# Side-chain preferences of a nanobody against an archaeal DUF4325 protein

A helical valine lay at the heart of the modelled binding site on the target, a DUF4325 domain-containing protein from Archaea. It belonged to a hydrophobic patch bordered by aspartates and arginines. All structures and binding effects described here were computed, and none was measured.

Target sequence: MSTSDKIIMISERVSKDLALRGIVDVLFDYIESLKESEVVIDFSEVTSITRSFAHQYSLRKKSSKKNISEVNMPVNIRKMFDIVENKYKKTKLIEIGSVKPIVV

Starting nanobody (VHH): QLQLVETGGGLVKPGGSLRLSCVVSGFKITSATMAWVRQAPGKELEWVSDINVGEGSIYYADSVKGRFTISTDNAKNTLYLQMSSLKPEDTAVYYCARIVFIDGRLESYWGQGTQVTVSS

Folding the sequences together gives this model.
């Protein structure tokens, strides 16, 4: 049942409003210290995110030694991540790629 | 027992300089991410700068890059913020903060803040 996966409900463990960019570094320092190799970030109940938070999150995910995945991402949060990640893309963005967040 | 005490705030004219200090007791600043966070009147908290001494990493908000410098004196367990070319929009209460993830939860410890007022 419980395996090597670690699940982090970011709304409860951090905040429903993901605003302060410096929190990302604290969160990822914690993530890198975990014994689990696979980490799932659950975005349930997250209401807002800033560009600076999303940008730093994307940077830290790319450099992480963990397999990090996201679930339950609300549409507005996904749109912000799309904006941040488009800045570096050189190829066509894939229209379909991930589980869509549940609209509440 | 854990304390963070900010000093060095005051009234300064635009273009002036101030140096904020945060004397920490109850933990070593080398063991945590230390931050300066400010709140202008009627505004939300703004993350100004942080330093992780162990990793040697430093961050500045775009609004303060090139004007503010974060540093530490590890022997004195003291965090600094050197502010120069101050602007009226820098007017705020400045907090020293320790931010850590303990037992899977974000924990934050803040000083009482020091007022910086930039006015002509």

Numbering runs sequentially along each chain and follows no antibody scheme. At the start, binder Thr33, Ile99 and Phe101 converged on that valine, target Val26, while framework Trp47 rested against target Leu20, Gly22 and Ile23.

## CDR3 and CDR2 across the site

The CDR3 edit p.Leu106Pro was predicted to destabilize the complex, and the starting design was retained. Binder Leu106 had formed a main-chain hydrogen bond with target Arg13 and packed against Val14 and Ile23. The mutant could not be placed reliably, perhaps because proline restricts the backbone and has no amide hydrogen to donate.

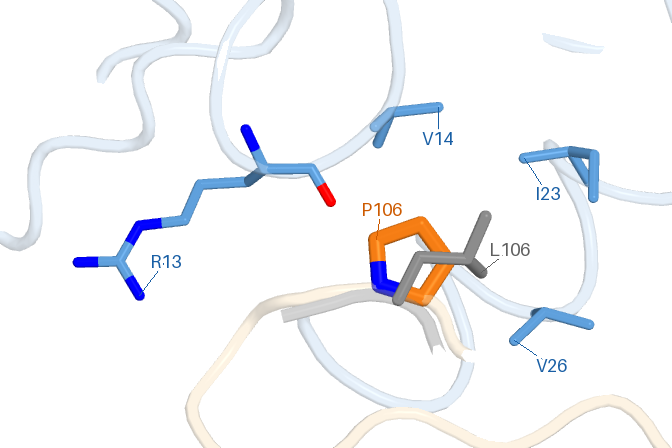
p.Leu106Pro laid onto the earlier pose near target Arg13, Val14 and Ile23, with the old side chain gray, the new one orange and target residues blue. The close-ups each come from a single predicted structure, whose polar contacts are dashed; the text goes by what most predictions agree on, which may be fewer bonds.

The p.Ser57Arg mutant, set against the starting design, was a far stronger predicted binder and became the best design so far. Ser57 in CDR2 had made no lasting contact, whereas arginine lay against target Asp25 and formed salt bridges with Asp25 and Asp29. Pairing with these acids apparently outweighed any repulsion from nearby target Arg60.

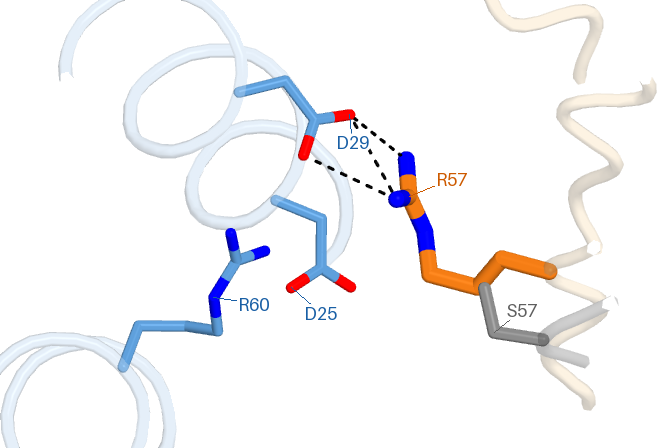
p.Ser57Arg with target Asp25, Asp29 and Arg60.

With p.Leu106Val swapped in, the nanobody ended up a weaker predicted binder. Valine kept the backbone bond and hydrophobic partners of leucine and added target Leu27. However, binder Thr33 and Phe101 lost their packing against target Val26, as did Trp47 against target Ile23, suggesting that the shorter, β-branched side chain shifted the wider fit.

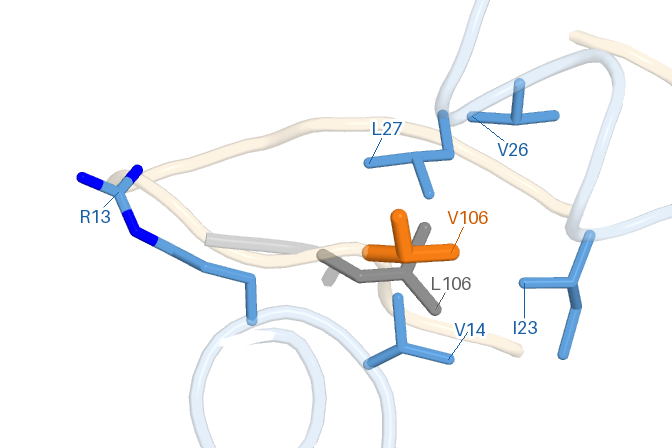
p.Leu106Val with target Arg13, Val14, Ile23, Val26 and Leu27.

The edit p.Ser108Thr left the computed stability of the complex about unchanged and was not carried forward. Neither residue at this CDR3 position consistently touched the target, so a conservative exchange probably had little to disturb.

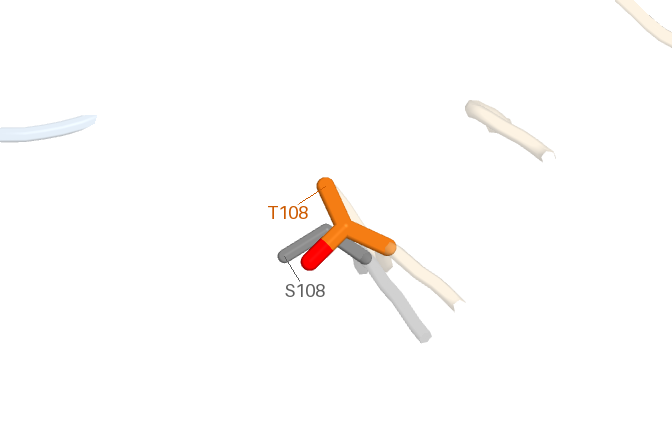
p.Ser108Thr, with no target residue close enough to be drawn.

## The aromatic contacts

Compared with the best design so far, the p.Tyr59Gln mutant was predicted to bind more weakly. Tyr59 in CDR2 had leaned on target Arg21, but glutamine only grazed target Asp25 and Gln56, and binder Trp47 lost contact with target Leu20 and Ile23. The tyrosine ring may have helped seat this side of the interface.

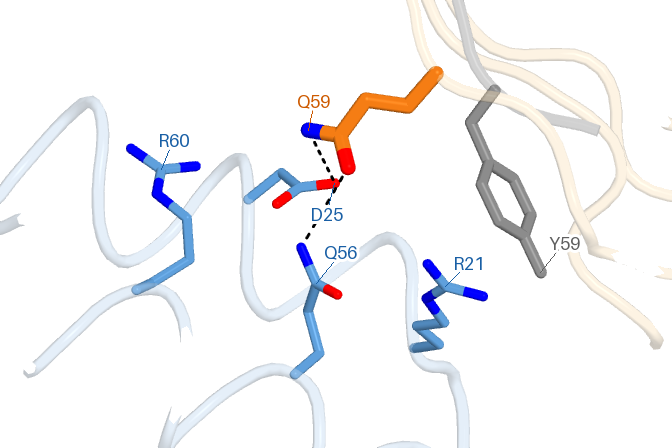
p.Tyr59Gln with target Arg21, Asp25 and Gln56.

Introducing p.Phe101Leu gave a far weaker binder in the model. Phe101 in CDR3 had covered target Val26, Leu27 and Tyr30, and with leucine no dependable binding geometry emerged. Hydrophobicity alone therefore seemed insufficient without the size and shape of the phenyl ring.

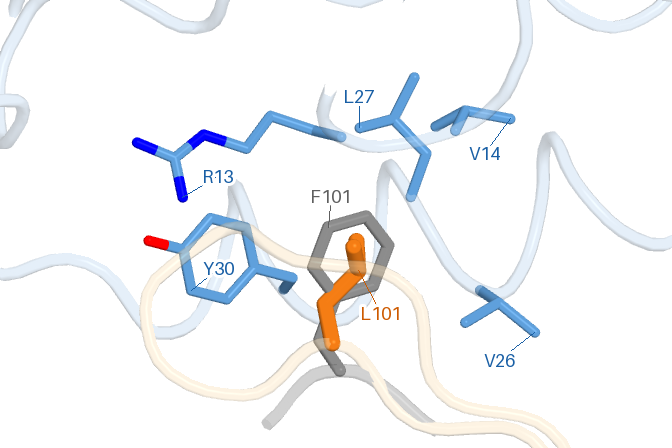
p.Phe101Leu with target Val26, Leu27 and Tyr30.

At the same position, p.Phe101Tyr was predicted to destabilize the complex severely, again leaving its arrangement uncertain. Tyrosine preserves the ring but adds a hydroxyl, which may have been too bulky or too polar for the patch around target Leu27. Phe101 stayed.

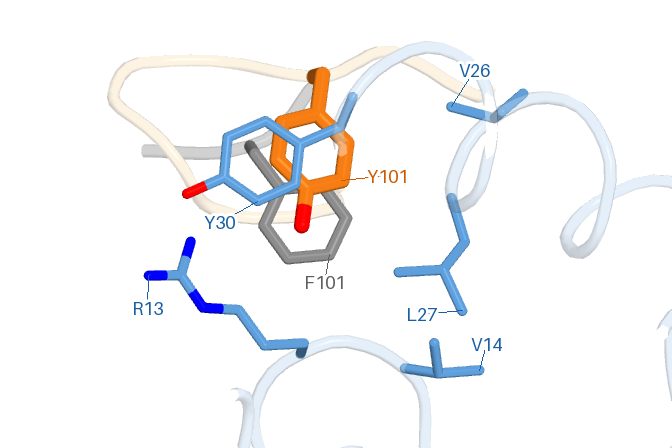
p.Phe101Tyr with target Val26, Leu27 and Tyr30.

## CDR2 facing the aspartates

The p.Asn52Gln mutant was a weaker predicted binder than the best design so far. Both amides only brushed target Asp29, so the contacts did not explain the difference.

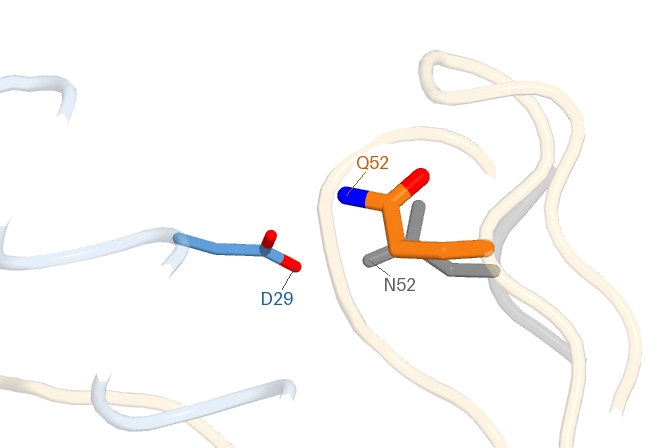
p.Asn52Gln with target Asp29.

Once p.Arg57Tyr was swapped in, expected binding fell sharply, and the mutant had no trustworthy pose. Neutral tyrosine cannot reproduce the salt bridges to target Asp25 and Asp29. Since serine had also fared far worse than arginine, positive charge probably mattered more here than bulk, and Arg57 was kept.

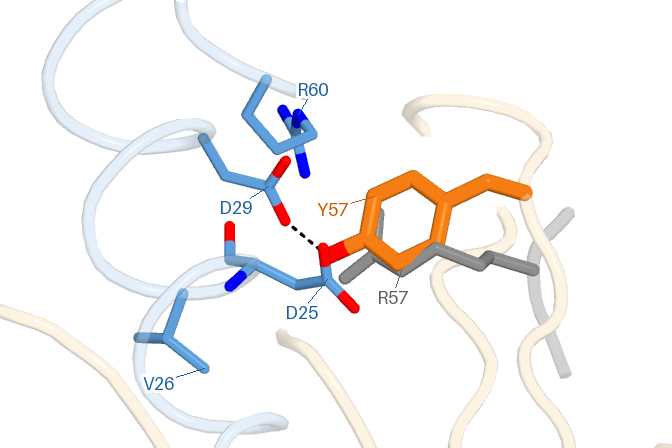
p.Arg57Tyr with target Asp25, Asp29 and Arg60.

## CDR1 over the central valine

The computed outcome of p.Thr33Ser was a less stable complex. Binder Thr33 had packed against target Val26, which serine, lacking the methyl group, scarcely reached. Elsewhere, binder Asn52 gained a hydrogen bond to target Asp29, while binder Arg105 lost its bond to the backbone of target Glu12. The gain apparently did not offset the losses.

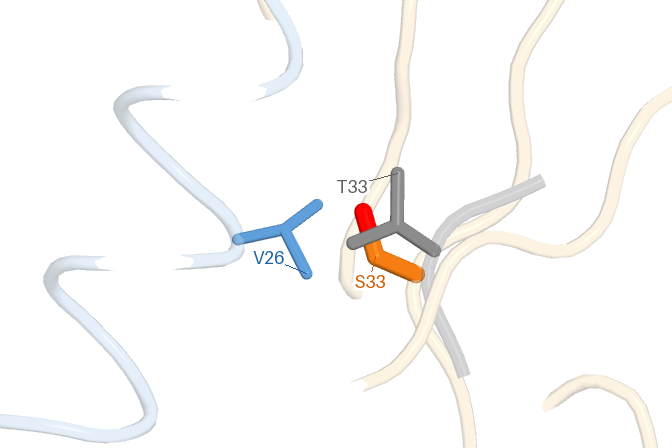
p.Thr33Ser with target Val26.

Relative to the best design so far, the p.Thr33Tyr mutant was modelled as a much weaker binder. Its position on the target was unresolved, but a large ring plausibly crowded the space beside target Val26. Threonine, intermediate in size, remained.

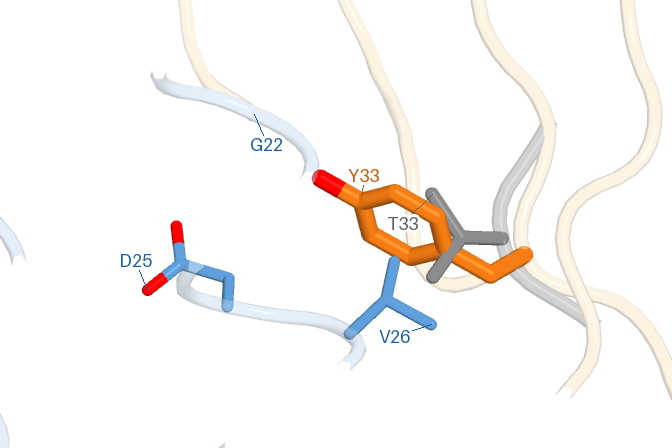
p.Thr33Tyr laid onto the earlier pose near target Gly22, Asp25 and Val26.

## Contacts around target Arg13 and Arg21

With p.Gly104Ile in place, the nanobody became a far weaker predicted binder. The backbone of binder Gly104 had hydrogen-bonded to target Arg13, and the mutant yielded no reliable complex. Glycine allows backbone angles that isoleucine disfavors, so the edit may have distorted CDR3 or simply introduced a clash.

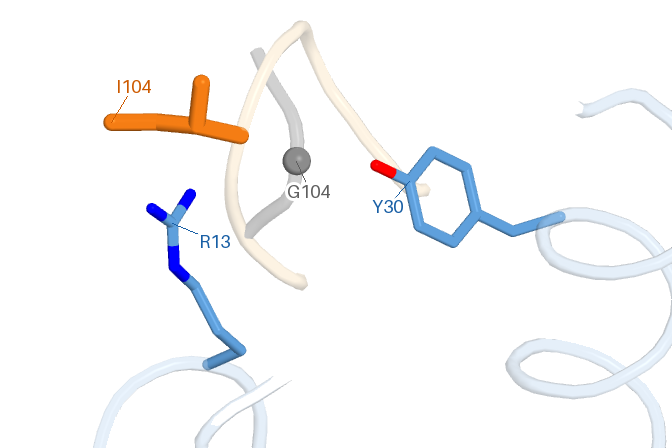
p.Gly104Ile laid onto the earlier pose near target Arg13 and Tyr30.

The edit p.Tyr59Trp destabilized the modelled complex. Tryptophan lay against target Arg21 as tyrosine had, leaving no explanation in the contacts. Together with the glutamine mutant, this suggested a preference for tyrosine that went beyond aromatic character.

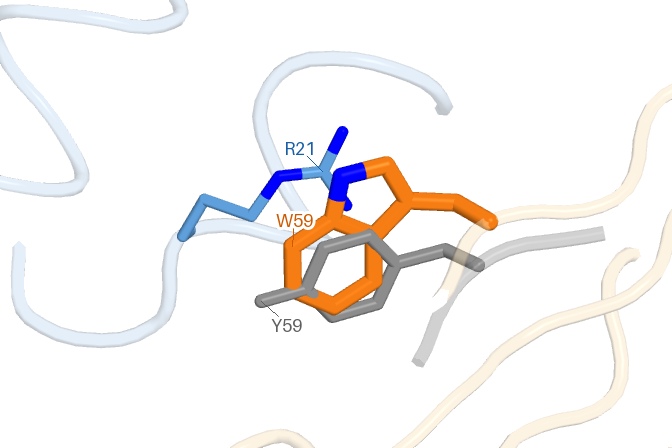
p.Tyr59Trp with target Arg21.

Set against the best design so far, the p.Leu106Glu mutant was expected to bind far more weakly, and it could not be positioned with confidence. Leucine had sat against target Val14, Ile23 and Val26. Burying a carboxylate among them would probably be costly even with target Arg13 nearby. Leu106 was retained.

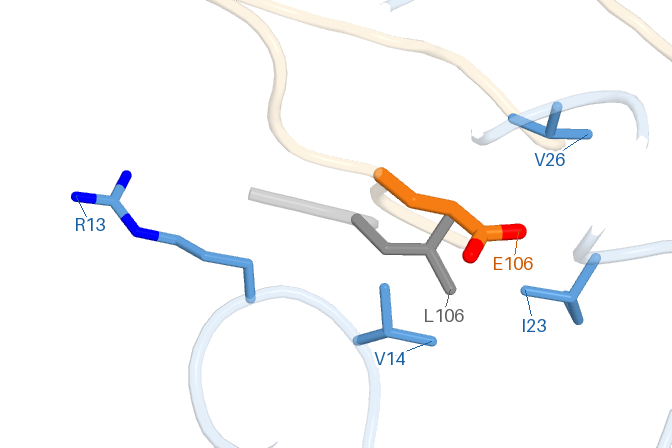
p.Leu106Glu laid onto the earlier pose near target Arg13, Val14, Ile23 and Val26.

## The helix face from target Ile23 to Asp29

Swapping in p.Glu55Val produced a stronger predicted binder, and the edit was carried forward alongside Arg57. Glu55 in CDR2 had held a negative charge close to target Asp29, whereas valine touched that residue only lightly. Relief of repulsion was thus a likelier cause than new packing.

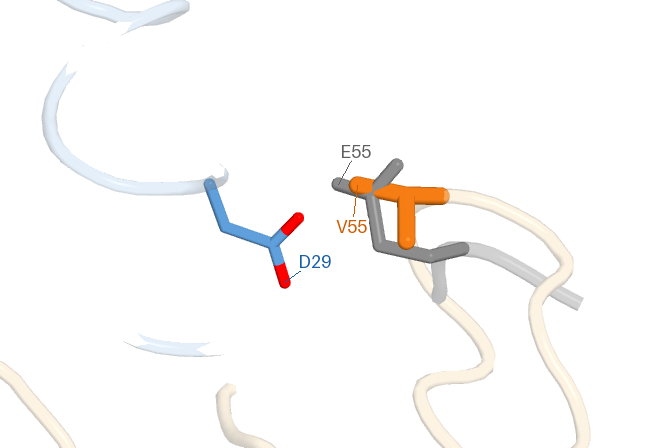
p.Glu55Val with target Asp29.

On that background, p.Ile99Phe was predicted to stabilize the complex and was also kept. Ile99 in CDR3 had contacted target Val26, while phenylalanine spanned both Ile23 and Val26. Binder Leu106 gave up its contact with target Val26, but the ring's broader coverage appeared to more than compensate.

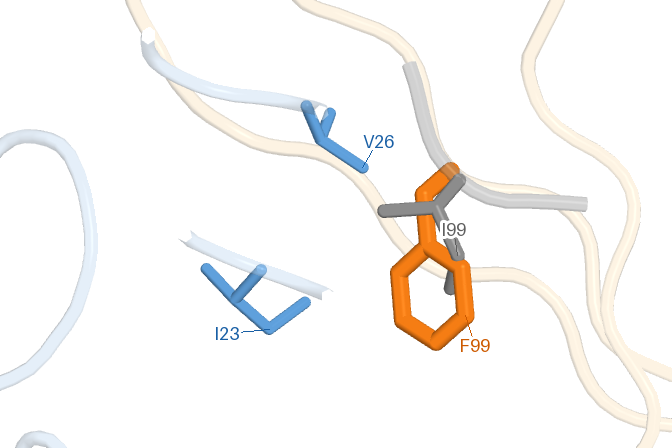
p.Ile99Phe with target Ile23 and Val26.

## The whole interface

The best design overall was p.Glu55Val+p.Ser57Arg+p.Ile99Phe, which had a confidently modelled interface and far better predicted binding than the start.

Final sequence: QLQLVETGGGLVKPGGSLRLSCVVSGFKITSATMAWVRQAPGKELEWVSDINVGVGRIYYADSVKGRFTISTDNAKNTLYLQMSSLKPEDTAVYYCARFVFIDGRLESYWGQGTQVTVSS

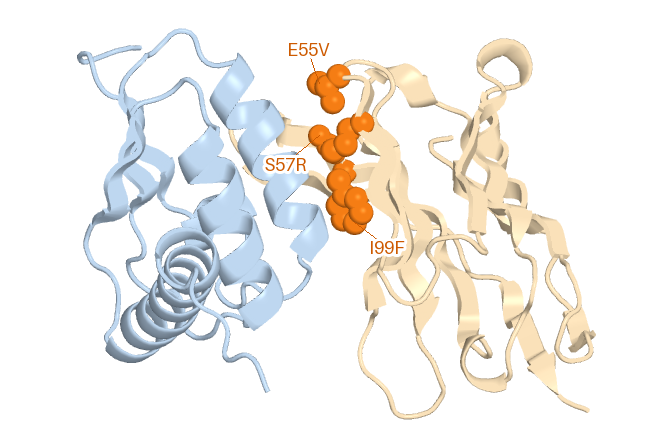
The whole final complex, with the target pale blue, the binder pale orange and the side chains that differ from the start as orange spheres.

Over the target's hydrophobic patch of Val14, Ile23, Val26, Leu27 and Tyr30, the predictions favored closely fitted binder side chains: phenylalanine at 99 and 101, leucine at 106 and threonine at 33. They also favored glycine at 104, in the CDR3 stretch whose backbone bonded to target Arg13, and tyrosine at 59 against target Arg21. Binder Trp47 contributed packing but was never varied.

Opposite target Asp25 and Asp29, the predictions favored arginine at binder position 57, an uncharged valine at 55 and asparagine at 52. In the final model, these met Asp29 through a salt bridge, packing and a hydrogen bond, respectively.

The predictions argued against an acid facing target Asp29, loss of the positive charge at binder position 57, and charge or proline at 106. They also disfavored added bulk at 33, 59 or 104, and even conservative substitutes for binder Phe101 and Leu106.